Engineer: The target is a DNAase from Photobacterium, possibly a single domain of it.

Target sequence: MSEITFHVVRAGTPDIHSHLSRLAEAFVSVHDGDADYSDMLDGIHSGEVSVYHLTGDGVDLTLAGEIVDDAYFIWAVCGRGLRPAIAELSRRVSELGLSALTCGTGKPSAARLYRQALGAVTTHTDEHTNGQQTTWHRLEVVHG

Starting minibinder: MDEELSFDTIEFLLSFWPEMTPEEREELKEIALEQYGLVVDEDGELYIFEPSGSSRRYARRRR

Here is the predicted structure of the unmutated complex.
């Protein structure tokens, strides 16, 4: 039985700006980071991107995500307890009938984390005109 | 070939965090950051700060 709680973080709550500030740190000094953060805020305001605060079992993590096609796309994560948080998120995404969690990164270290700690596979690599790369990752979820 | 600790090994070593010397802690912090992009906090817990990017950029790969 999971002890992790998903708290919906809404624009009208007093704690929203602390969670957004937490997530904003994730976009500092990354490729197109300012534009990506702005797009995430637009999605939050439109309701397309959901923000959750995950707590319990050593987890304290803010997550922004969006359903895209058959998968739950993770816009950003910040906090502690990634592995148990992703396990619980996978279970909930499966209960919604979705097939996977997805994300991207421009960092080889993060790509290694996703492959080794979470078991995600690299599905595609984009090469940018400046020579930097984005790798895209998919973690299939188990269906009952 | 770089010498790389597996993620499971890093988590195992972190379970001994209270017993580690300051030098051992600094070395493990550097490895976690360099190899996996994770920050080790004062309690020996792994902390992540990772953007994924825009869903619109993700969707573009569908061409």
């Amino acid at each position: 039985m999971s002890e992790i709680t998903f708290h919906v973080v809404r624009a009208g709550t007093p704690d929203i700006h602390s969670h957004l500030s937490r997530l904003a740190e994730a976009f500092v000094s990354v490729h197109d980071g300012d534009a990506d953060y702005s797009d995430m805020l637009d999605g939050i305001h439109s309701g397309e991107v959901s923000v959750y605060h995950l707590t319990g079992d050593g987890v304290d993590l803010t997550l922004a995500g969006e359903i895209v096609d058959d998968a739950y796309f993770i816009w950003a994560v910040c906090g502690r307890g990634l592995r148990p948080a992703i396990a619980e998120l996978s279970r909930r995404v499966s209960e919604l009938g979705l097939s996977a969690l997805t994300c991207g990164t421009g960092k080889p270290s993060a790509a290694r984390l996703y492959r080794q700690a979470l078991g995600a596979v690299t599905t595609h690599t984009d090469e940018h005109t400046n020579g930097q790369q984005t790798t895209w990752h998919r973690l299939e979820v188990v269906h009952g | 070939m770089d010498e790389e600790l597996s993620f499971d090994t890093i988590e195992f070593l972190l379970s001994f965090w209270p017993e580690m010397t300051p030098e051992e802690r600094e070395e493990l912090k550097e490895i976690a950051l360099e190899q996996y992009g994770l920050v080790v906090d004062e309690d020996g817990e792994l902390y992540i700060f990772e953007p994924s990017g825009s869903s619109r950029r993700y969707a573009r790969r569908r061409r």

Analyst: Every gain, loss or lack of change described here is a computational estimate, as is every structure.

Engineer: What happens with I48→V, in the binder's second strand?

Analyst: It is predicted to be neutral, so the starting design remains the running best. Isoleucine rests against the target's V77 and L82, valine against C78 and L82. Both keep the backbone hydrogen bond to target G79, suggesting that either branched, strand-friendly side chain can support this pairing.

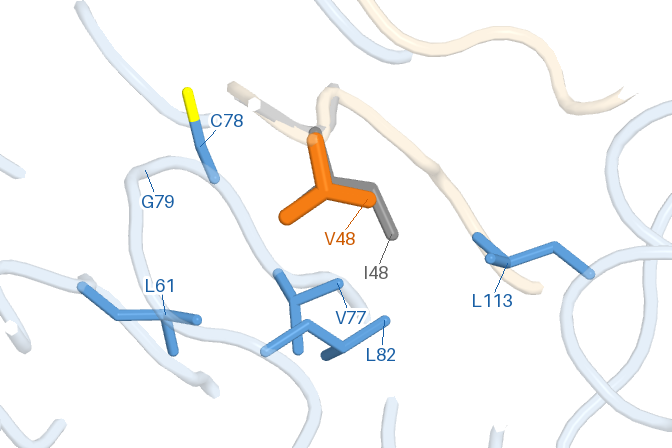
I48→V near target V77, C78, G79 and L82, with the old side chain gray, the new one orange and target residues blue. Throughout, dashed lines are the polar contacts of just the one model drawn; the text counts only contacts that most of the models share.

Engineer: And L38→F, in the loop after the binder's second helix?

Analyst: That mutant ranks lower and is dropped. Leucine makes a hydrophobic contact with the target's L113. With phenylalanine, the binder cannot be placed reliably, so its new contacts are unknown. The rigid ring may be too bulky here.

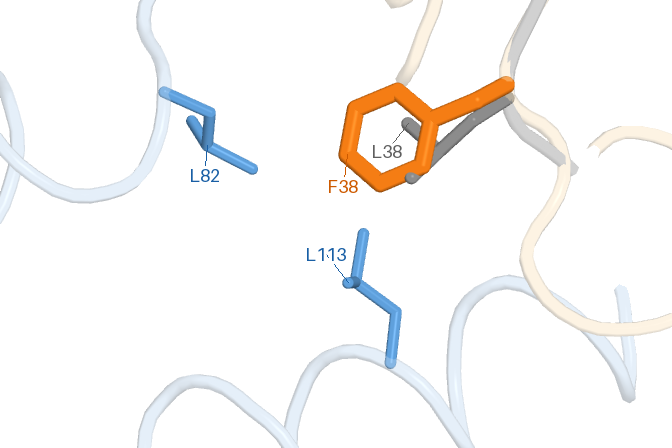
L38→F with target L82 and L113.

Engineer: What does reversing a binder loop charge with D43→R do?

Analyst: The ranking barely moves, and aspartate stays. Neither side chain holds a consistent contact with the target. Elsewhere, binder E45 gains a salt bridge to target R80 while binder R62 loses one to target D69, changes that may offset each other.

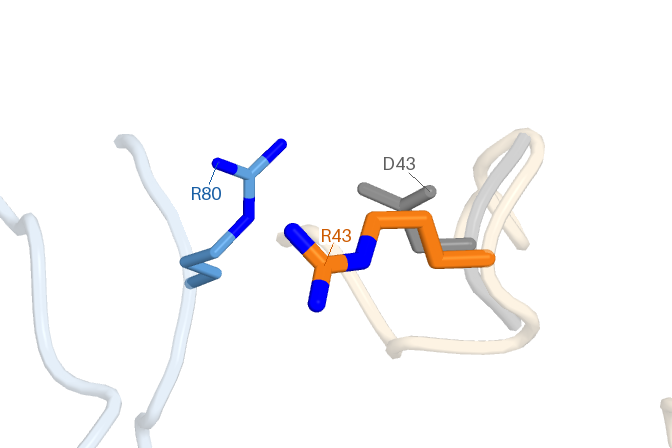
D43→R with target R80.

Engineer: How about S54→D, just before the binder's third helix?

Analyst: It is computed to be neutral and is not kept. Serine lies against the target's W75. Aspartate instead hydrogen-bonds to target H128 and T134, and through its backbone to target D36, whose negative charge is now close to its own. Binder R56 also takes over from R57 in pairing with that D36, so contacts are reshuffled without net benefit.

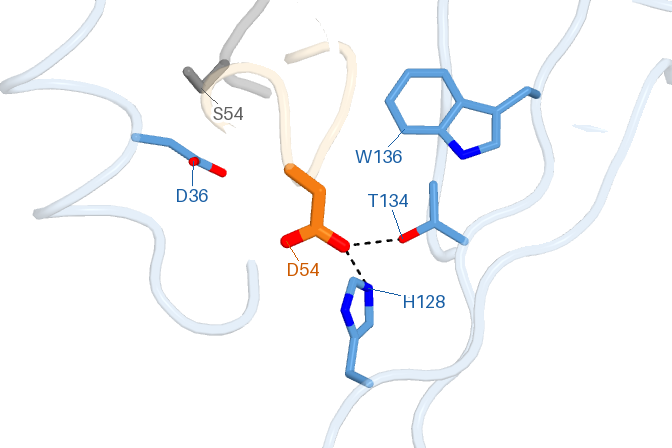
S54→D with target D36, H128 and T134, the old binder overlaid on the new pose.

Engineer: What about Y36→W in the binder's second helix?

Analyst: There is no predicted gain or loss, so tyrosine remains. Both rings lie against R112, L113 and Q116 on a target helix, but only tyrosine hydrogen-bonds to Q116. Aromatic coverage may matter more than that bond.

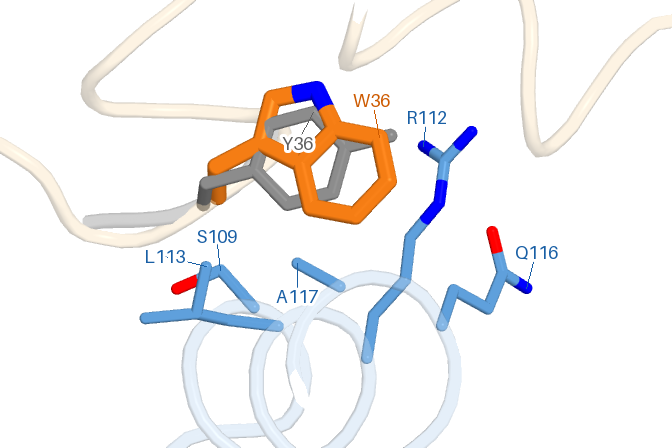
Y36→W with target R112, L113 and Q116.

Engineer: And R57→A in the binder's third helix?

Analyst: It ranks level with the running best, which stands. Arginine forms a salt bridge with target D36 and touches target W136, while alanine keeps only the W136 contact. The bridge seems dispensable, as can happen when water competes for both charges.

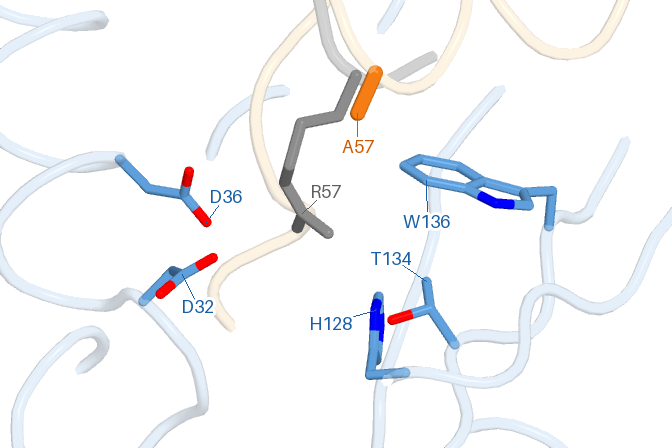
R57→A with target D36 and W136.

Engineer: In the same helix, how does S55→R fare?

Analyst: This is also predicted to be neutral and is left behind. Serine hydrogen-bonds to the target's E66 and nestles against its F73 and W75. Arginine gives those up and merely grazes target D36. The contacts do not explain why this costs so little.

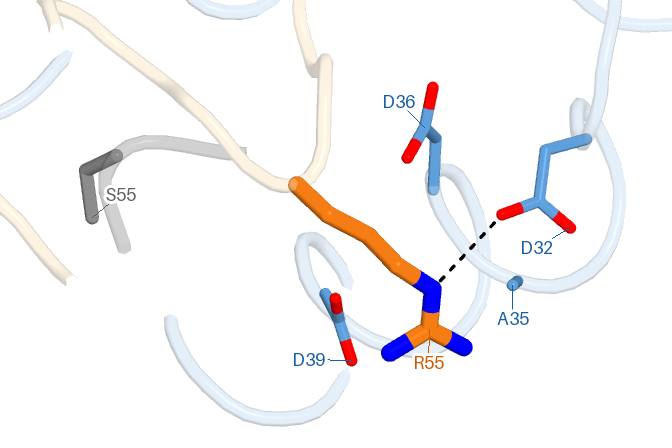
S55→R with target D36 and D39, the old binder overlaid on the new pose.

Engineer: Back in the binder's second strand, what does E50→A do?

Analyst: It leaves the ranking about unchanged, and glutamate is retained. Alanine loses the salt bridge to target K107 and the contact with A110, but touches target Y114, while binder I48 reaches target L113. The backbone bond to target V77 survives. That pairing and the new nonpolar contacts may make up for the missing charge.

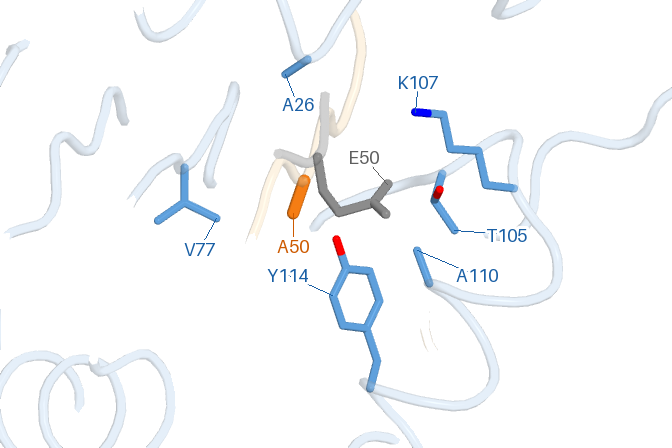
E50→A with target V77, K107, A110 and Y114.

Engineer: What about F49→Y and P51→S together, in that strand?

Analyst: The pair brings a large predicted gain and becomes the running best. Tyrosine keeps phenylalanine's contact with target C78 and adds E25. Proline sits against target A26, F27 and V30, whereas serine trades V30 for A76 and hydrogen-bonds to the backbone of A26. Replacing proline also restores a backbone NH, which may suit a strand. Since the mutations come together, neither can be credited alone.

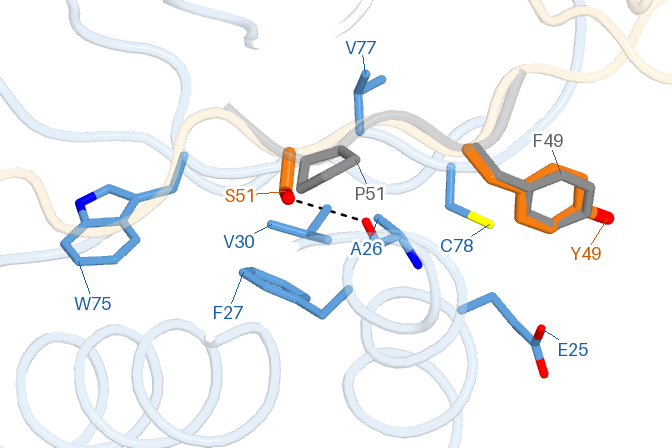
F49→Y and P51→S with target E25, A26, F27, V30 and C78.

Engineer: On that background, how does A59→L in the binder's third helix rank?

Analyst: About the same, so it is not adopted. Neither alanine nor leucine engages the target consistently, so the extra hydrophobic surface apparently finds no partner.

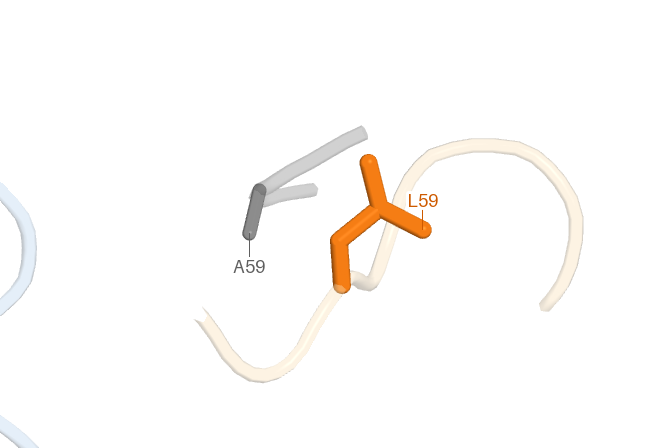
A59→L, the old binder overlaid on the new pose, with no target residue close enough to show.

Engineer: And S51→Y in the binder's second strand?

Analyst: It is predicted to be deleterious, and serine stays. Tyrosine still touches target A26 and F27, adds V30 and W75, and hydrogen-bonds to target D36. However, it loses the bond to the A26 backbone and the contact with A76. A small, close-fitting side chain may be worth more here than a wider reach.

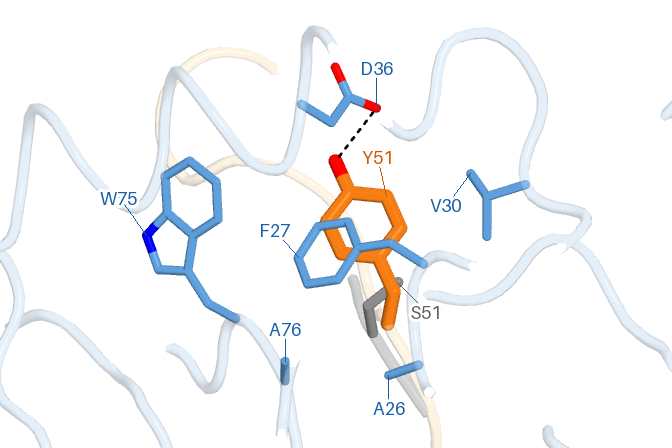
S51→Y with target A26, F27, V30, D36, W75 and A76.

Engineer: What does G37→A do, right after the binder's second helix?

Analyst: This mutant ranks higher and takes over as the running best. Glycine only brushes the target's S109, while alanine settles against both S109 and A110. The methyl group plausibly fills a small gap beside that target helix, and it may also stiffen the binder's loop.

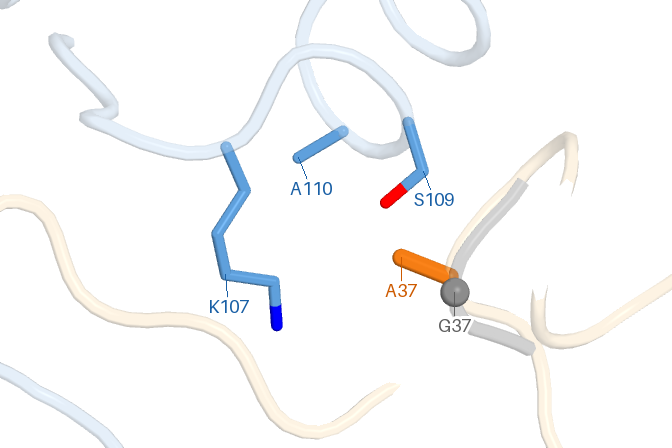
G37→A with target S109 and A110.

Engineer: How about E4→M near the binder's N-terminus, with Y58→E in its third helix?

Analyst: Together they are computed to be neutral, and neither is kept. Methionine replaces the salt bridge to target R112 with a nonpolar contact to the same residue. Tyrosine leans on target W136, while glutamate finds no lasting partner. Neither original side chain looks essential, though opposing effects could be hidden.

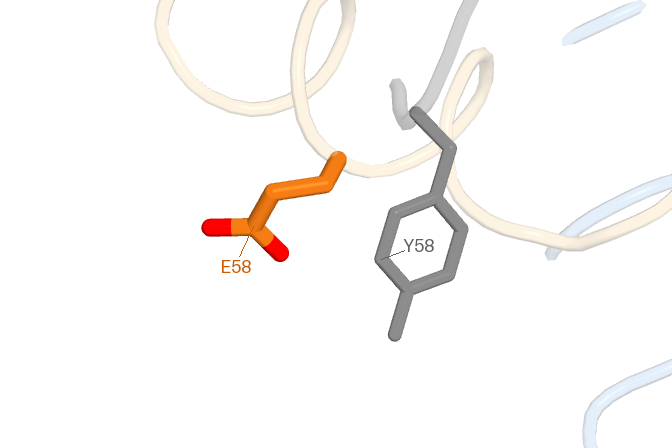
Y58→E, the old binder overlaid on the new pose, with no target residue close enough to show.

Engineer: What about E11→F in the binder's first helix, with E50→D in its second strand?

Analyst: The combination is computed to be unfavorable and is discarded. Phenylalanine forfeits the salt bridge to target R83 and gains no stable contact. Aspartate keeps the links to target V77 and K107 and adds hydrogen bonds to T105 and Y114. Losing the R83 bridge is a plausible cause, but neither mutation is tested alone.

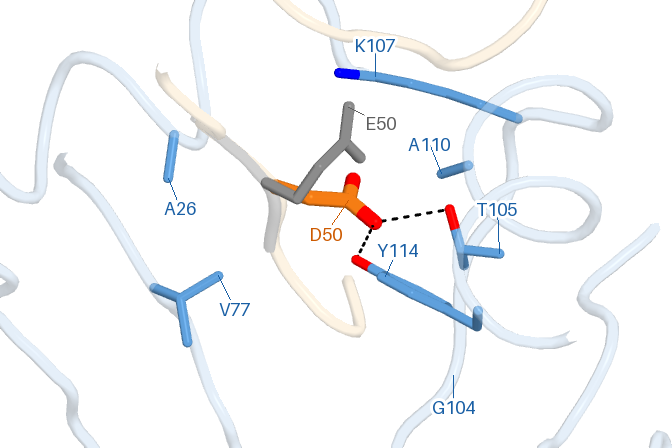
E50→D with target V77, T105, K107 and Y114.

Engineer: And Y47→E, in that same strand?

Analyst: It is predicted to be beneficial and is carried forward as the running best. Glutamate lies against target G79 and R80, just as tyrosine does. The difference appears nearby, where binder D41 and D43 both gain salt bridges to R80. Removing the ring may let the arginine settle into an acidic cluster, although E47 forms no such bridge itself.

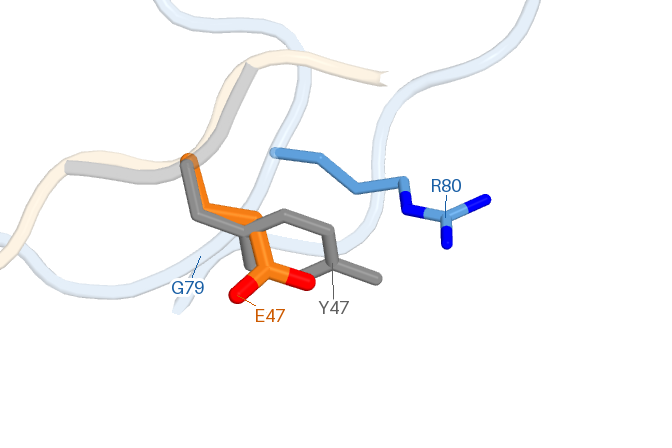
Y47→E with target G79 and R80.

Engineer: How does F7→Y fare in the binder's first helix?

Analyst: It ranks neither higher nor lower, so phenylalanine remains. Both rings cover the target's R83, L113 and A117. Tyrosine also touches target Q116, with a backbone hydrogen bond, while binder S55 loses its bond to target E66. This patch seems to accept either aromatic.

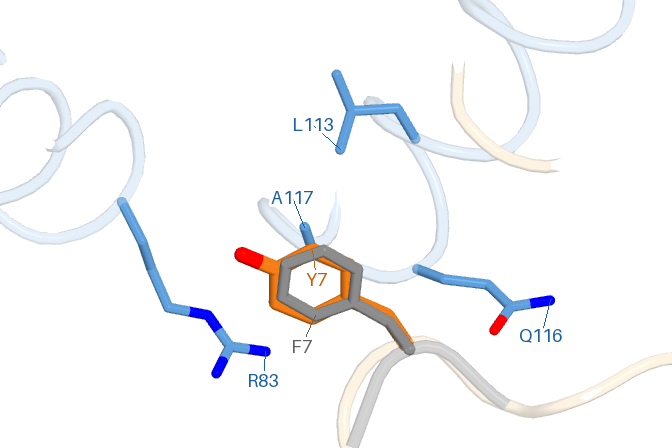
F7→Y with target R83, L113, Q116 and A117.

Engineer: What happens with S51→M in the binder?

Analyst: The result is a predicted loss, and serine is kept. Methionine touches target A26 and F27 and extends to V30 and D36, but lacks serine's bond to the A26 backbone and its contact with A76. Tyrosine shares those losses, so even a flexible side chain appears to be a poor substitute for a small hydrogen-bond donor.

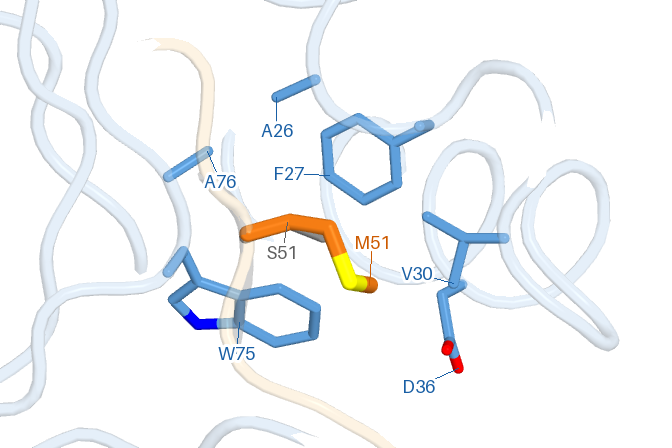
S51→M with target A26, F27, V30, D36 and A76.

Engineer: And F7→Q in the binder's first helix, with S55→D in its third?

Analyst: That mutant ranks far lower and is set aside. Glutamine only skims target R83, L113 and A117, which phenylalanine covers. Aspartate leaves target E66, F73 and W75 for W136, and comes near the like-charged target D126. Both weaker hydrophobic contact and repulsion could contribute, and their shares cannot be separated.

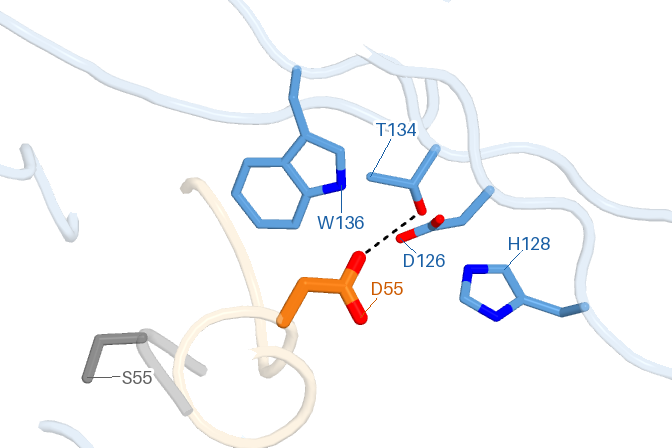
S55→D with target D126 and W136, the old binder overlaid on the new pose.

Engineer: What does D41→E do in the binder's first strand?

Analyst: It causes a large predicted loss, so the running best is unchanged. Aspartate forms a salt bridge with target R80, while glutamate hardly reaches that residue. The charge is identical, which suggests that the extra methylene puts the carboxylate in the wrong place.

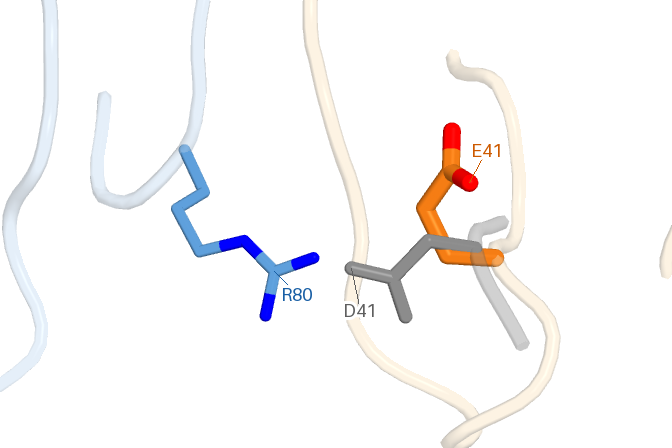
D41→E with target R80.

Engineer: Which design is best overall?

Analyst: The one carrying G37→A, Y47→E, F49→Y and P51→S, which ranks far above the start and has a confidently predicted interface.

Final sequence: MDEELSFDTIEFLLSFWPEMTPEEREELKEIALEQYALVVDEDGELEIYESSGSSRRYARRRR

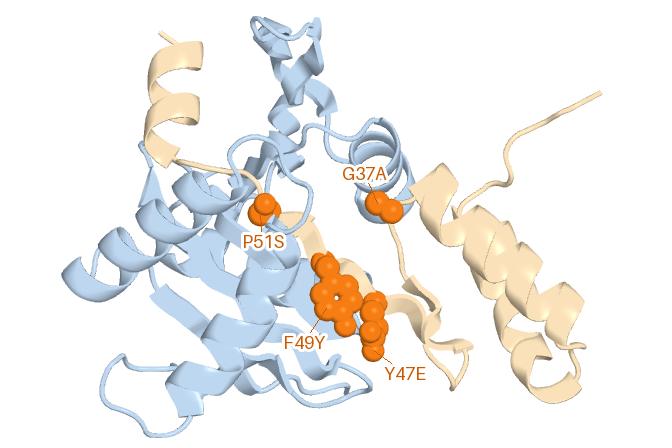
The whole final complex, with the target pale blue, the binder pale orange and side chains that differ from the start as orange spheres.

Engineer: So what does this target want from a binder?

Analyst: The predictions favor a binder strand and loop that pair with the target's backbone at W75, V77 and G79, through binder positions 52, 50 and 48. Along that strand, they favor isoleucine or valine at 48 and tyrosine at 49 together with serine at 51. Beside target R80, they favor an acidic cluster, including glutamate at binder position 47 and specifically aspartate at 41.

Against the target helix carrying S109 to A117, the modelled interface uses aromatics at binder positions 7 and 36, alanine at 37 and leucine at 38. Binder D8 and E11 complement target R83. The binder's third helix makes many contacts, yet tolerates most of the mutations tried there.

The predictions argue against bulky side chains at binder position 51, phenylalanine at 38 and a longer acid at 41. With less certainty, because those mutations come in pairs, they also discourage losing the ring at 7, removing the acid at 11 or placing an acid at 55.